A tryptophan on a strand of the target, a bacterial cupin type-2 domain-containing protein, lies against aromatic side chains from the CDR3 loop of the starting nanobody. Nearby, a target phenylalanine meets both the nanobody's loops and its framework.

Target sequence: MLVRSFDPGALFPAHEGTILAQGVFSAEEIGAPFGCAFGVLKPGMAQKPERVPVAKLYYVRYGEATLRIEDEERVIREGDVVFIPANAWHTVRNHADRDFSTFALWWTPQGGEP

Starting nanobody: QVQLVESGGGLVQAGDSLRLACAASGITISDFEMGWFRQAPGKEREYIARITRKGGTPYYADSVKGRYTISRDNAKNTAYLQMNSLKPEDTANYYCAAVRFDYYDARYGFISYWGQGTQVTVSS

The predicted pose of the binder on its target:
């Protein structure tokens, strides 16, 4: 049985220190076609805008933030589930005065070889 | 299987130096950022040092800056933490971590491996 919990002490700076992240399971470890991690974005911080060849799914664990995908923007908040298509320009900015956290998973879409 | 094994801990006097090593197997550390954390009794784990894959300027927490030096020897698949001018407040269990964040291959998306820790005790 494999069980891993969010642990603030296991957070590691990622994306040039703009996001704190904790890897949960590797794809190899669980035989899955995806990777997954917890993420924390401190107040006022923003994920570096990016376009990547994987699709992403975020579950918002707590807090709220402004999500932009291409030309669309909206606030996402606790309980939301977000799909970001592969190769879509996106960024997340924590506009609030408290931590924003997600559980994220990502995968290479079928037929979308890098 | 991936293993990170810390060594070099022990009991020393204030003002002494120690060098910790983190020997890796099952991974090639040149593909990873390497970091050191510590956890003092009754305290949360503290992130204290990081060296990137590309060998840029290392990161150090303010509590250790100027006294600790992180390095890596990719040929020996080992990371190091040189700790100088040790103080009683540096007493902690020290953990090595190997981290990779890469969206291009799901096998390497975000991977973190941790060592078991090595105890450093600094007496006055």
């Amino acid at each position: 049985m494999l069980v891993r919990s969010f642990d603030p002490g296991a957070l590691f700076p990622a994306h040039e220190g703009t996001i704190l992240a904790q890897g949960v399971f590797s794809a190899e470890e669980i035989g899955a076609p995806f990777g997954c991690a917890f993420g924390v974005l401190k107040p006022g911080m923003a994920q570096k805008p990016e376009r990547v060849p994987v699709a992403k799914l975020y579950y918002v664990r707590y807090g709220e933030a402004t999500l932009r995908i291409e030309d669309e923007e909206r606030v996402i908040r606790e309980g939301d589930v977000v799909f970001i298509p592969a190769n879509a320009w996106h960024t997340v900015r924590n506009h609030a005065d408290r931590d924003f956290s997600t559980f994220a998973l990502w995968w290479t879409p079928q037929g979308g070889e890098p | 299987q991936v293993q990170l094994v810390e060594s070099g801990g022990g009991l020393v006097q204030a003002g002494d130096s120690l060098r910790l090593a983190c020997a890796a197997s099952g991974i090639t550390i040149s593909d990873f950022e390497m970091g050191w954390f510590r956890q003092a009794p009754g305290k949360e784990r503290e992130y204290i040092a990081r060296i990137t894959r590309k060998g840029g300027t290392p990161y150090y927490a303010d509590s250790v800056k100027g006294r600790y030096t992180i390095s890596r020897d990719n040929a020996k698949n080992t990371a190091y933490l040189q700790m100088n001018s040790l103080k009683p407040e540096d007493t902690a269990n020290y953990y090595c971590a190997a981290v990779r964040f890469d969206y291009y291959d799901a096998r390497y998306g975000f991977i973190s491996y941790w060592g078991q820790g090595t105890q450093v005790t600094v007496s006055s």

Every structure and outcome here is computed, not measured, with each effect judged by comparing modelled interfaces. Each trial mutates the template, meaning the best binder so far. Numbering runs sequentially along each chain, without an antibody scheme.

Q: What does S to T at position 112, in CDR3, do?

A: Predicted binding stays about the same. Either side chain only grazes the target's G23, so the extra methyl group seems to find little to do. The template keeps S112.

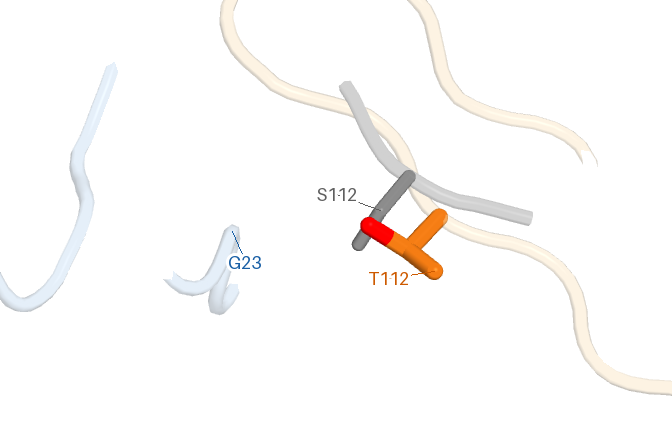
S to T at position 112 beside target G23, with the old side chain gray, the new one orange and target residues blue. Dashes in these pictures mark polar contacts in a single prediction; the discussion ignores those that don't recur across predictions.

Q: What about S to D at position 112?

A: This mutation is predicted to weaken binding. The binder can no longer be placed reliably, so no contacts explain why. A charge may be unwelcome near the target's G23.

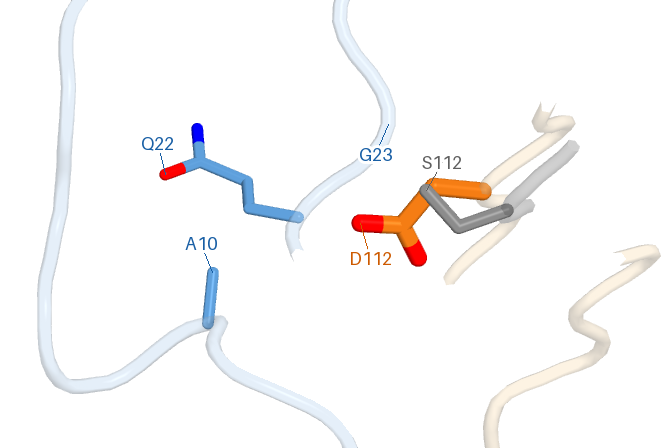
S to D at position 112, with target A10, Q22 and G23.

Q: What happens with G to D at position 55 and I to T at position 111?

A: The pair is predicted to strengthen binding greatly, and both mutations enter the template. The contacts offer no clear reason. Position 55, in CDR2, has no lasting contact before or after, and position 111, in CDR3, still just brushes the target's S26. Framework Y47 even loses its packing against target F12.

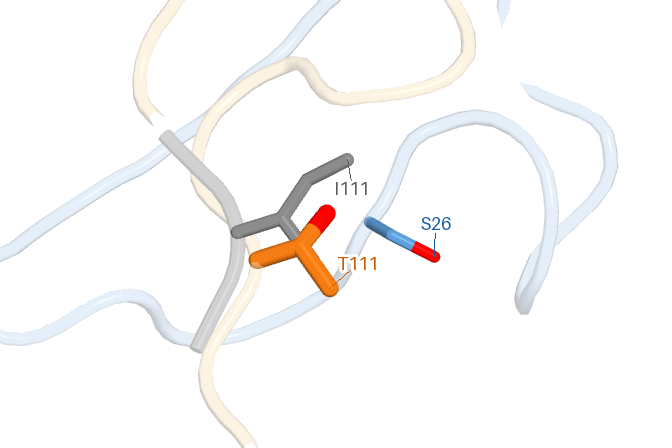
I to T at position 111, with target S26.

Q: How does CDR3 take Y to D at position 103 with F to L at position 110?

A: Binding is predicted to weaken. Y103 hydrogen-bonds to the target's E50 and K56 and rests against its V52, V54, K56 and W106. Aspartate gives this up and puts a negative charge near the acidic E50. L110 keeps target A21, G23 and A37 but loses Q22 and W106. Either change could be responsible.

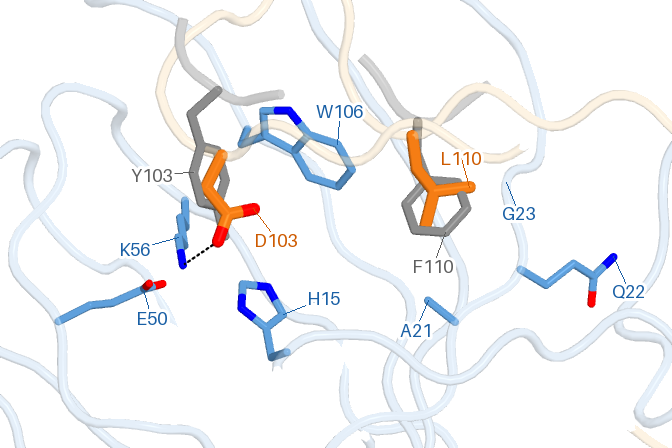
Y to D at position 103 and F to L at position 110, with target residues including A21, E50, K56 and W106.

Q: What comes of E to R at position 33 plus F to D at position 101?

A: Together they are predicted to weaken binding sharply. In the template, E33 in CDR1 lies against target F12, and F101 in CDR3 against target H15 and W106. The mutant has no dependable pose. Reversing one charge and adding another beside these rings may be disruptive, but the effects cannot be separated.

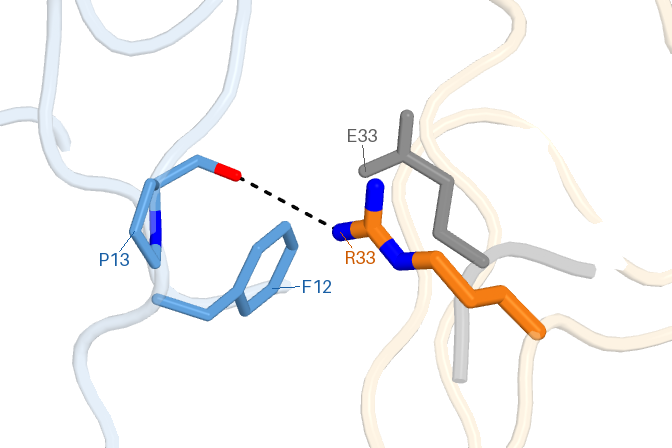
E to R at position 33, with target F12 and P13.

Q: And F to S at position 101 with F to I at position 110?

A: The prediction is weaker binding. S101 leaves the target's H15 and W106 and only skims A14, while I110 keeps its target neighbours except Q22. Binder Y104 gains a hydrogen bond to target E50 but leaves P53, and binder Y103 leaves target V52. Lost packing may outweigh the new bond.

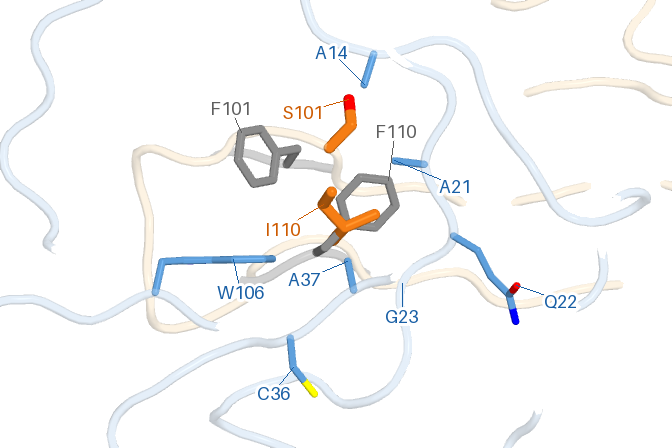
F to S at position 101 and F to I at position 110, with target residues including A14, Q22 and W106.

Q: What does F to I at position 101 do alone?

A: It is predicted to strengthen binding, and I101 joins the template. Isoleucine only grazes target A14 and W106, giving up the ring's packing, and binder Y103 loses target V52. However, binder D102 gains a backbone hydrogen bond to target W106, and binder A106 meets target F34. A smaller, still hydrophobic side chain may let the loop settle better.

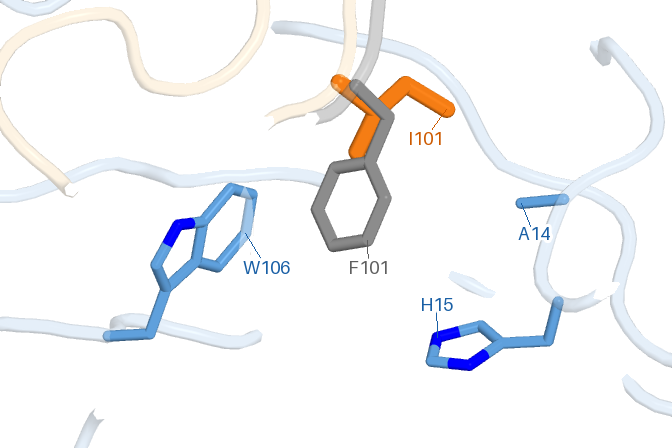
F to I at position 101, with target A14, H15 and W106.

Q: How does S to A at position 112 fare?

A: It leaves predicted binding essentially unchanged. Neither residue holds a contact with the target, so the hydroxyl looks dispensable. S112 stays.

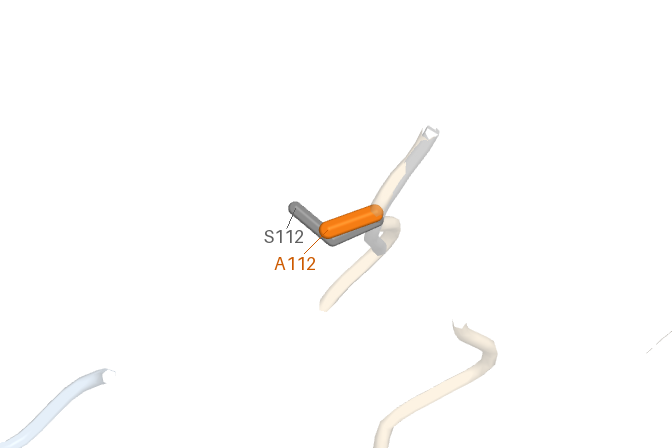
S to A at position 112, with no target residue near enough to draw.

Q: What follows from R to H at position 107, in CDR3?

A: Binding is predicted to weaken greatly. Locally, a glancing contact with target A27 and E28 shrinks to A27 alone. Farther off, binder Y103 regains target V52, but framework E44 leaves target P8, and framework R45 loses its salt bridge to target D7 and its hydrogen bond to the target's G9 backbone. Arginine may support a pose that keeps the framework engaged.

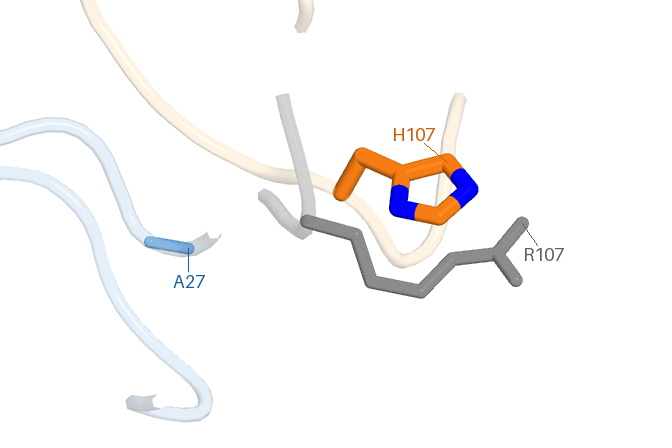
R to H at position 107, with target A27.

Q: What about D to E at position 102 with A to P at position 106, both in CDR3?

A: This pair is predicted to weaken binding. The backbone hydrogen bond from position 102 to target W106 disappears. Where alanine sits against target F34, W106 and W107, proline merely brushes E28, and binder R45 loses its salt bridge. Proline's rigidity may distort the loop, though neither mutation is isolated.

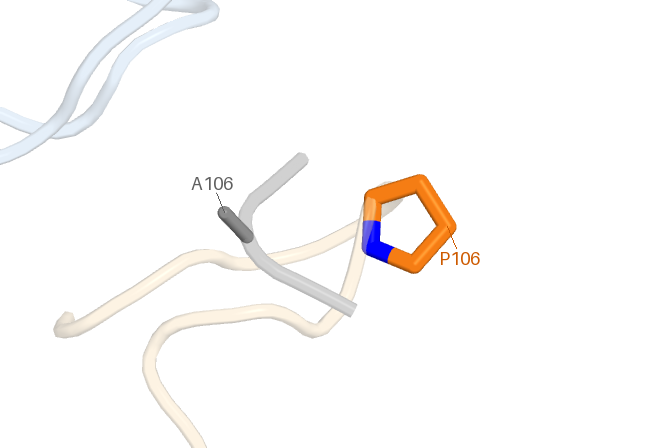
A to P at position 106, with the old binder laid onto the new pose and no target residue near enough to draw.

Q: What if D to E at position 102 comes with Y to W at position 108?

A: Much weaker binding is predicted. In CDR3, Y108 hardly reaches target A27, whereas tryptophan lies against target P33, F34, G35 and W106. Yet the binder loses the backbone bond at 102, the R45 salt bridge, Y104's contact with target P53 and A106's with target F34. The large ring may gain its place at its neighbours' expense, although E102 could contribute.

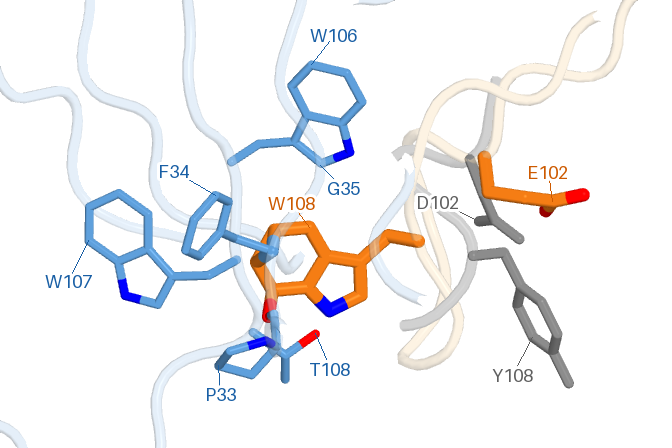
D to E at position 102 and Y to W at position 108, with target residues including P33, F34, G35 and W106.

Q: And Y to K at position 108?

A: Lysine is predicted to strengthen binding and becomes part of the template. Like tyrosine, it just grazes target A27, and binder A106 loses target F34, so the contacts do not explain the gain. A positive charge might suit the acidic stretch around target E28, but no salt bridge appears.

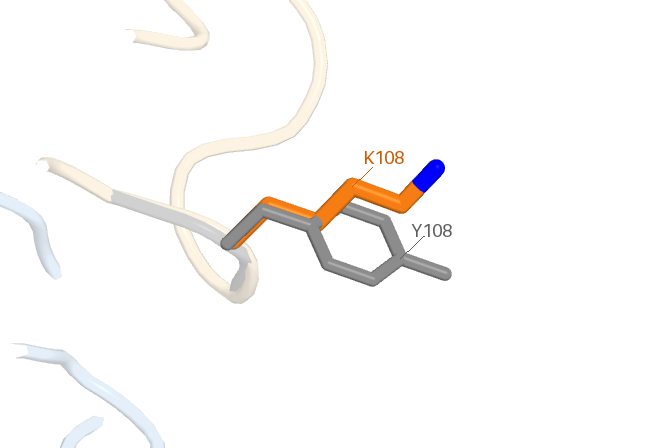
Y to K at position 108, with no target residue near enough to draw.

Q: What does A to Y at position 106 do?

A: It is predicted to weaken binding. Binder A106 now makes a backbone-to-backbone hydrogen bond with target G35 and tucks against target W106 and W107. Tyrosine instead meets target P33, F34 and T108, while binder I101 loses its packing against target W106. Its bulk probably holds the backbones apart.

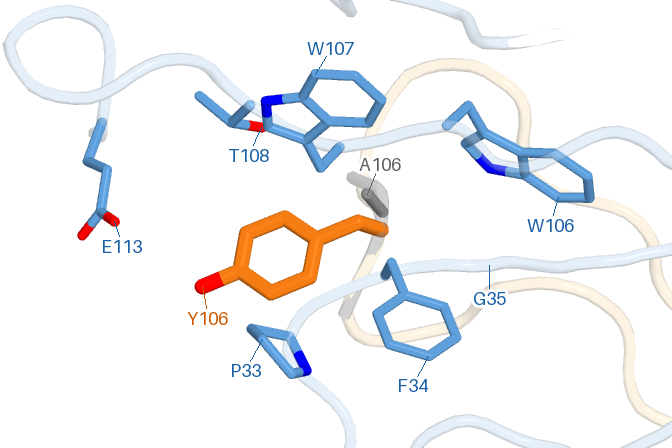
A to Y at position 106, with target residues including P33, F34, G35 and T108.

Q: How does V to R at position 99, early in CDR3, fare?

A: Predicted binding weakens. Arginine keeps valine's contact with target F12 and adds hydrogen bonds to the target backbone at F12 and P13, but binder T111 stops resting against target S26. Confining a long, charged side chain here may cost more than those bonds repay.

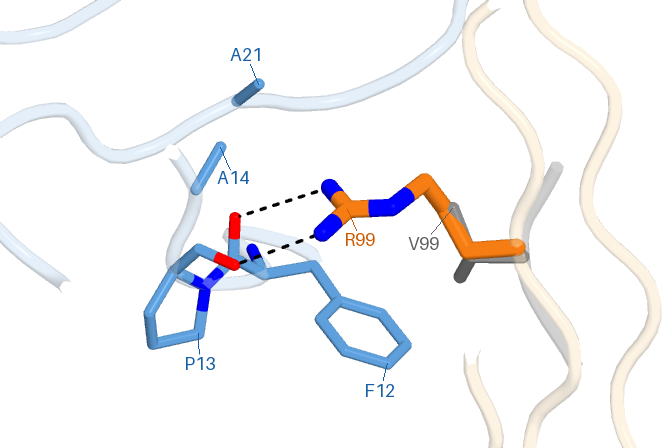
V to R at position 99, with target F12, P13, A14 and A21.

Q: What happens with T to I at position 111 and S to A at position 112?

A: The combination is predicted to weaken binding. Packing against target S26 fades to a light touch, and position 112 stays out of contact. Binder I101 loses target W106, although binder A106 regains target F34. Since A112 alone is neutral on an earlier template, losing the small, polar threonine is the likelier cause.

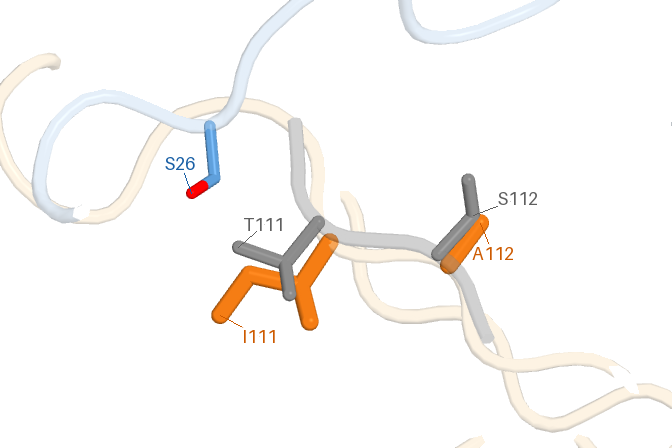
T to I at position 111 and S to A at position 112, with target S26.

Q: What about Y to L at position 103?

A: Little change in binding is predicted, so Y103 stays. Tyrosine here hydrogen-bonds to target H15 and lies against H15 and W106, while leucine meets target V52, V54 and W106. Hydrophobic packing apparently makes up for the lost bond.

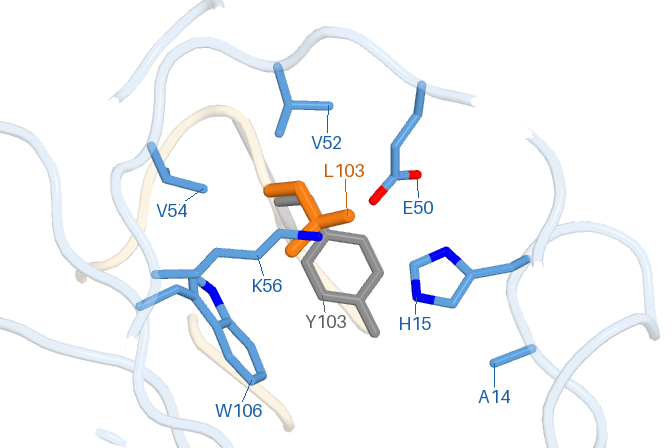
Y to L at position 103, with target residues including H15, V52, V54 and W106.

Q: What comes of A to N at position 106?

A: Asparagine is predicted to weaken binding. It hydrogen-bonds to the target's P33 backbone and touches P33, F34 and W107, but forfeits alanine's contacts with target G35 and W106. Binder Y103 also leaves target W106. As with tyrosine, a larger side chain seems to spoil the close fit.

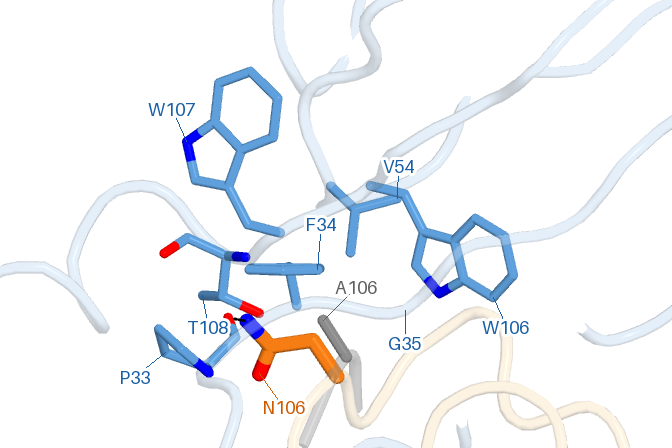
A to N at position 106, with target residues including P33, G35, W106 and W107.

The best design overall carries G to D at position 55, F to I at position 101, Y to K at position 108 and I to T at position 111. It is predicted to bind far more strongly than the starting nanobody, with a confidently modelled interface.

Final sequence: QVQLVESGGGLVQAGDSLRLACAASGITISDFEMGWFRQAPGKEREYIARITRKDGTPYYADSVKGRYTISRDNAKNTAYLQMNSLKPEDTANYYCAAVRIDYYDARKGFTSYWGQGTQVTVSS

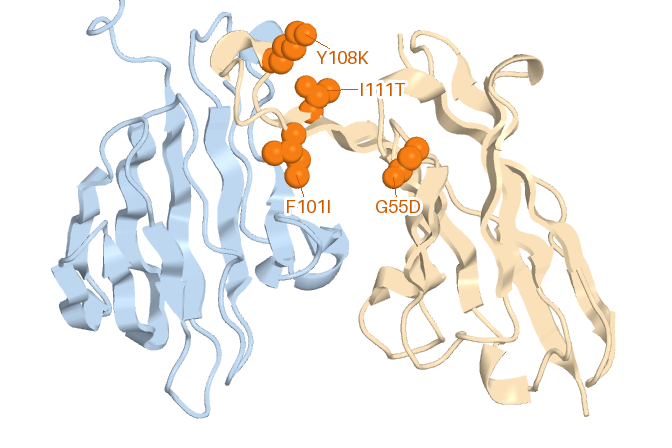
The final complex, with the target pale blue, the binder pale orange and side chains that differ from the start as orange spheres.

The predictions favor a CDR3 that fits closely around the target's W106. That means isoleucine over phenylalanine at 101, a sizeable uncharged residue such as tyrosine or leucine at 103, and a small alanine at 106, where the backbone pairs with target G35. D102 and F110 also contact the tryptophan and look worth keeping, though they are only mutated alongside other positions. Arginine at 107, lysine at 108 and probably threonine at 111 are favored despite modest contacts, while 112 accepts serine, threonine or alanine.

The rest of the modelled interface surrounds target F12 with binder E33, F37, R50 and V99, and pairs binder R45 with target D7. The predictions disfavor bulk at 106, arginine at 99, aspartate at 112 and possibly aspartate at 101 or 103. New contacts tend not to help when they displace the loop's backbone hydrogen bonds or the framework's salt bridge.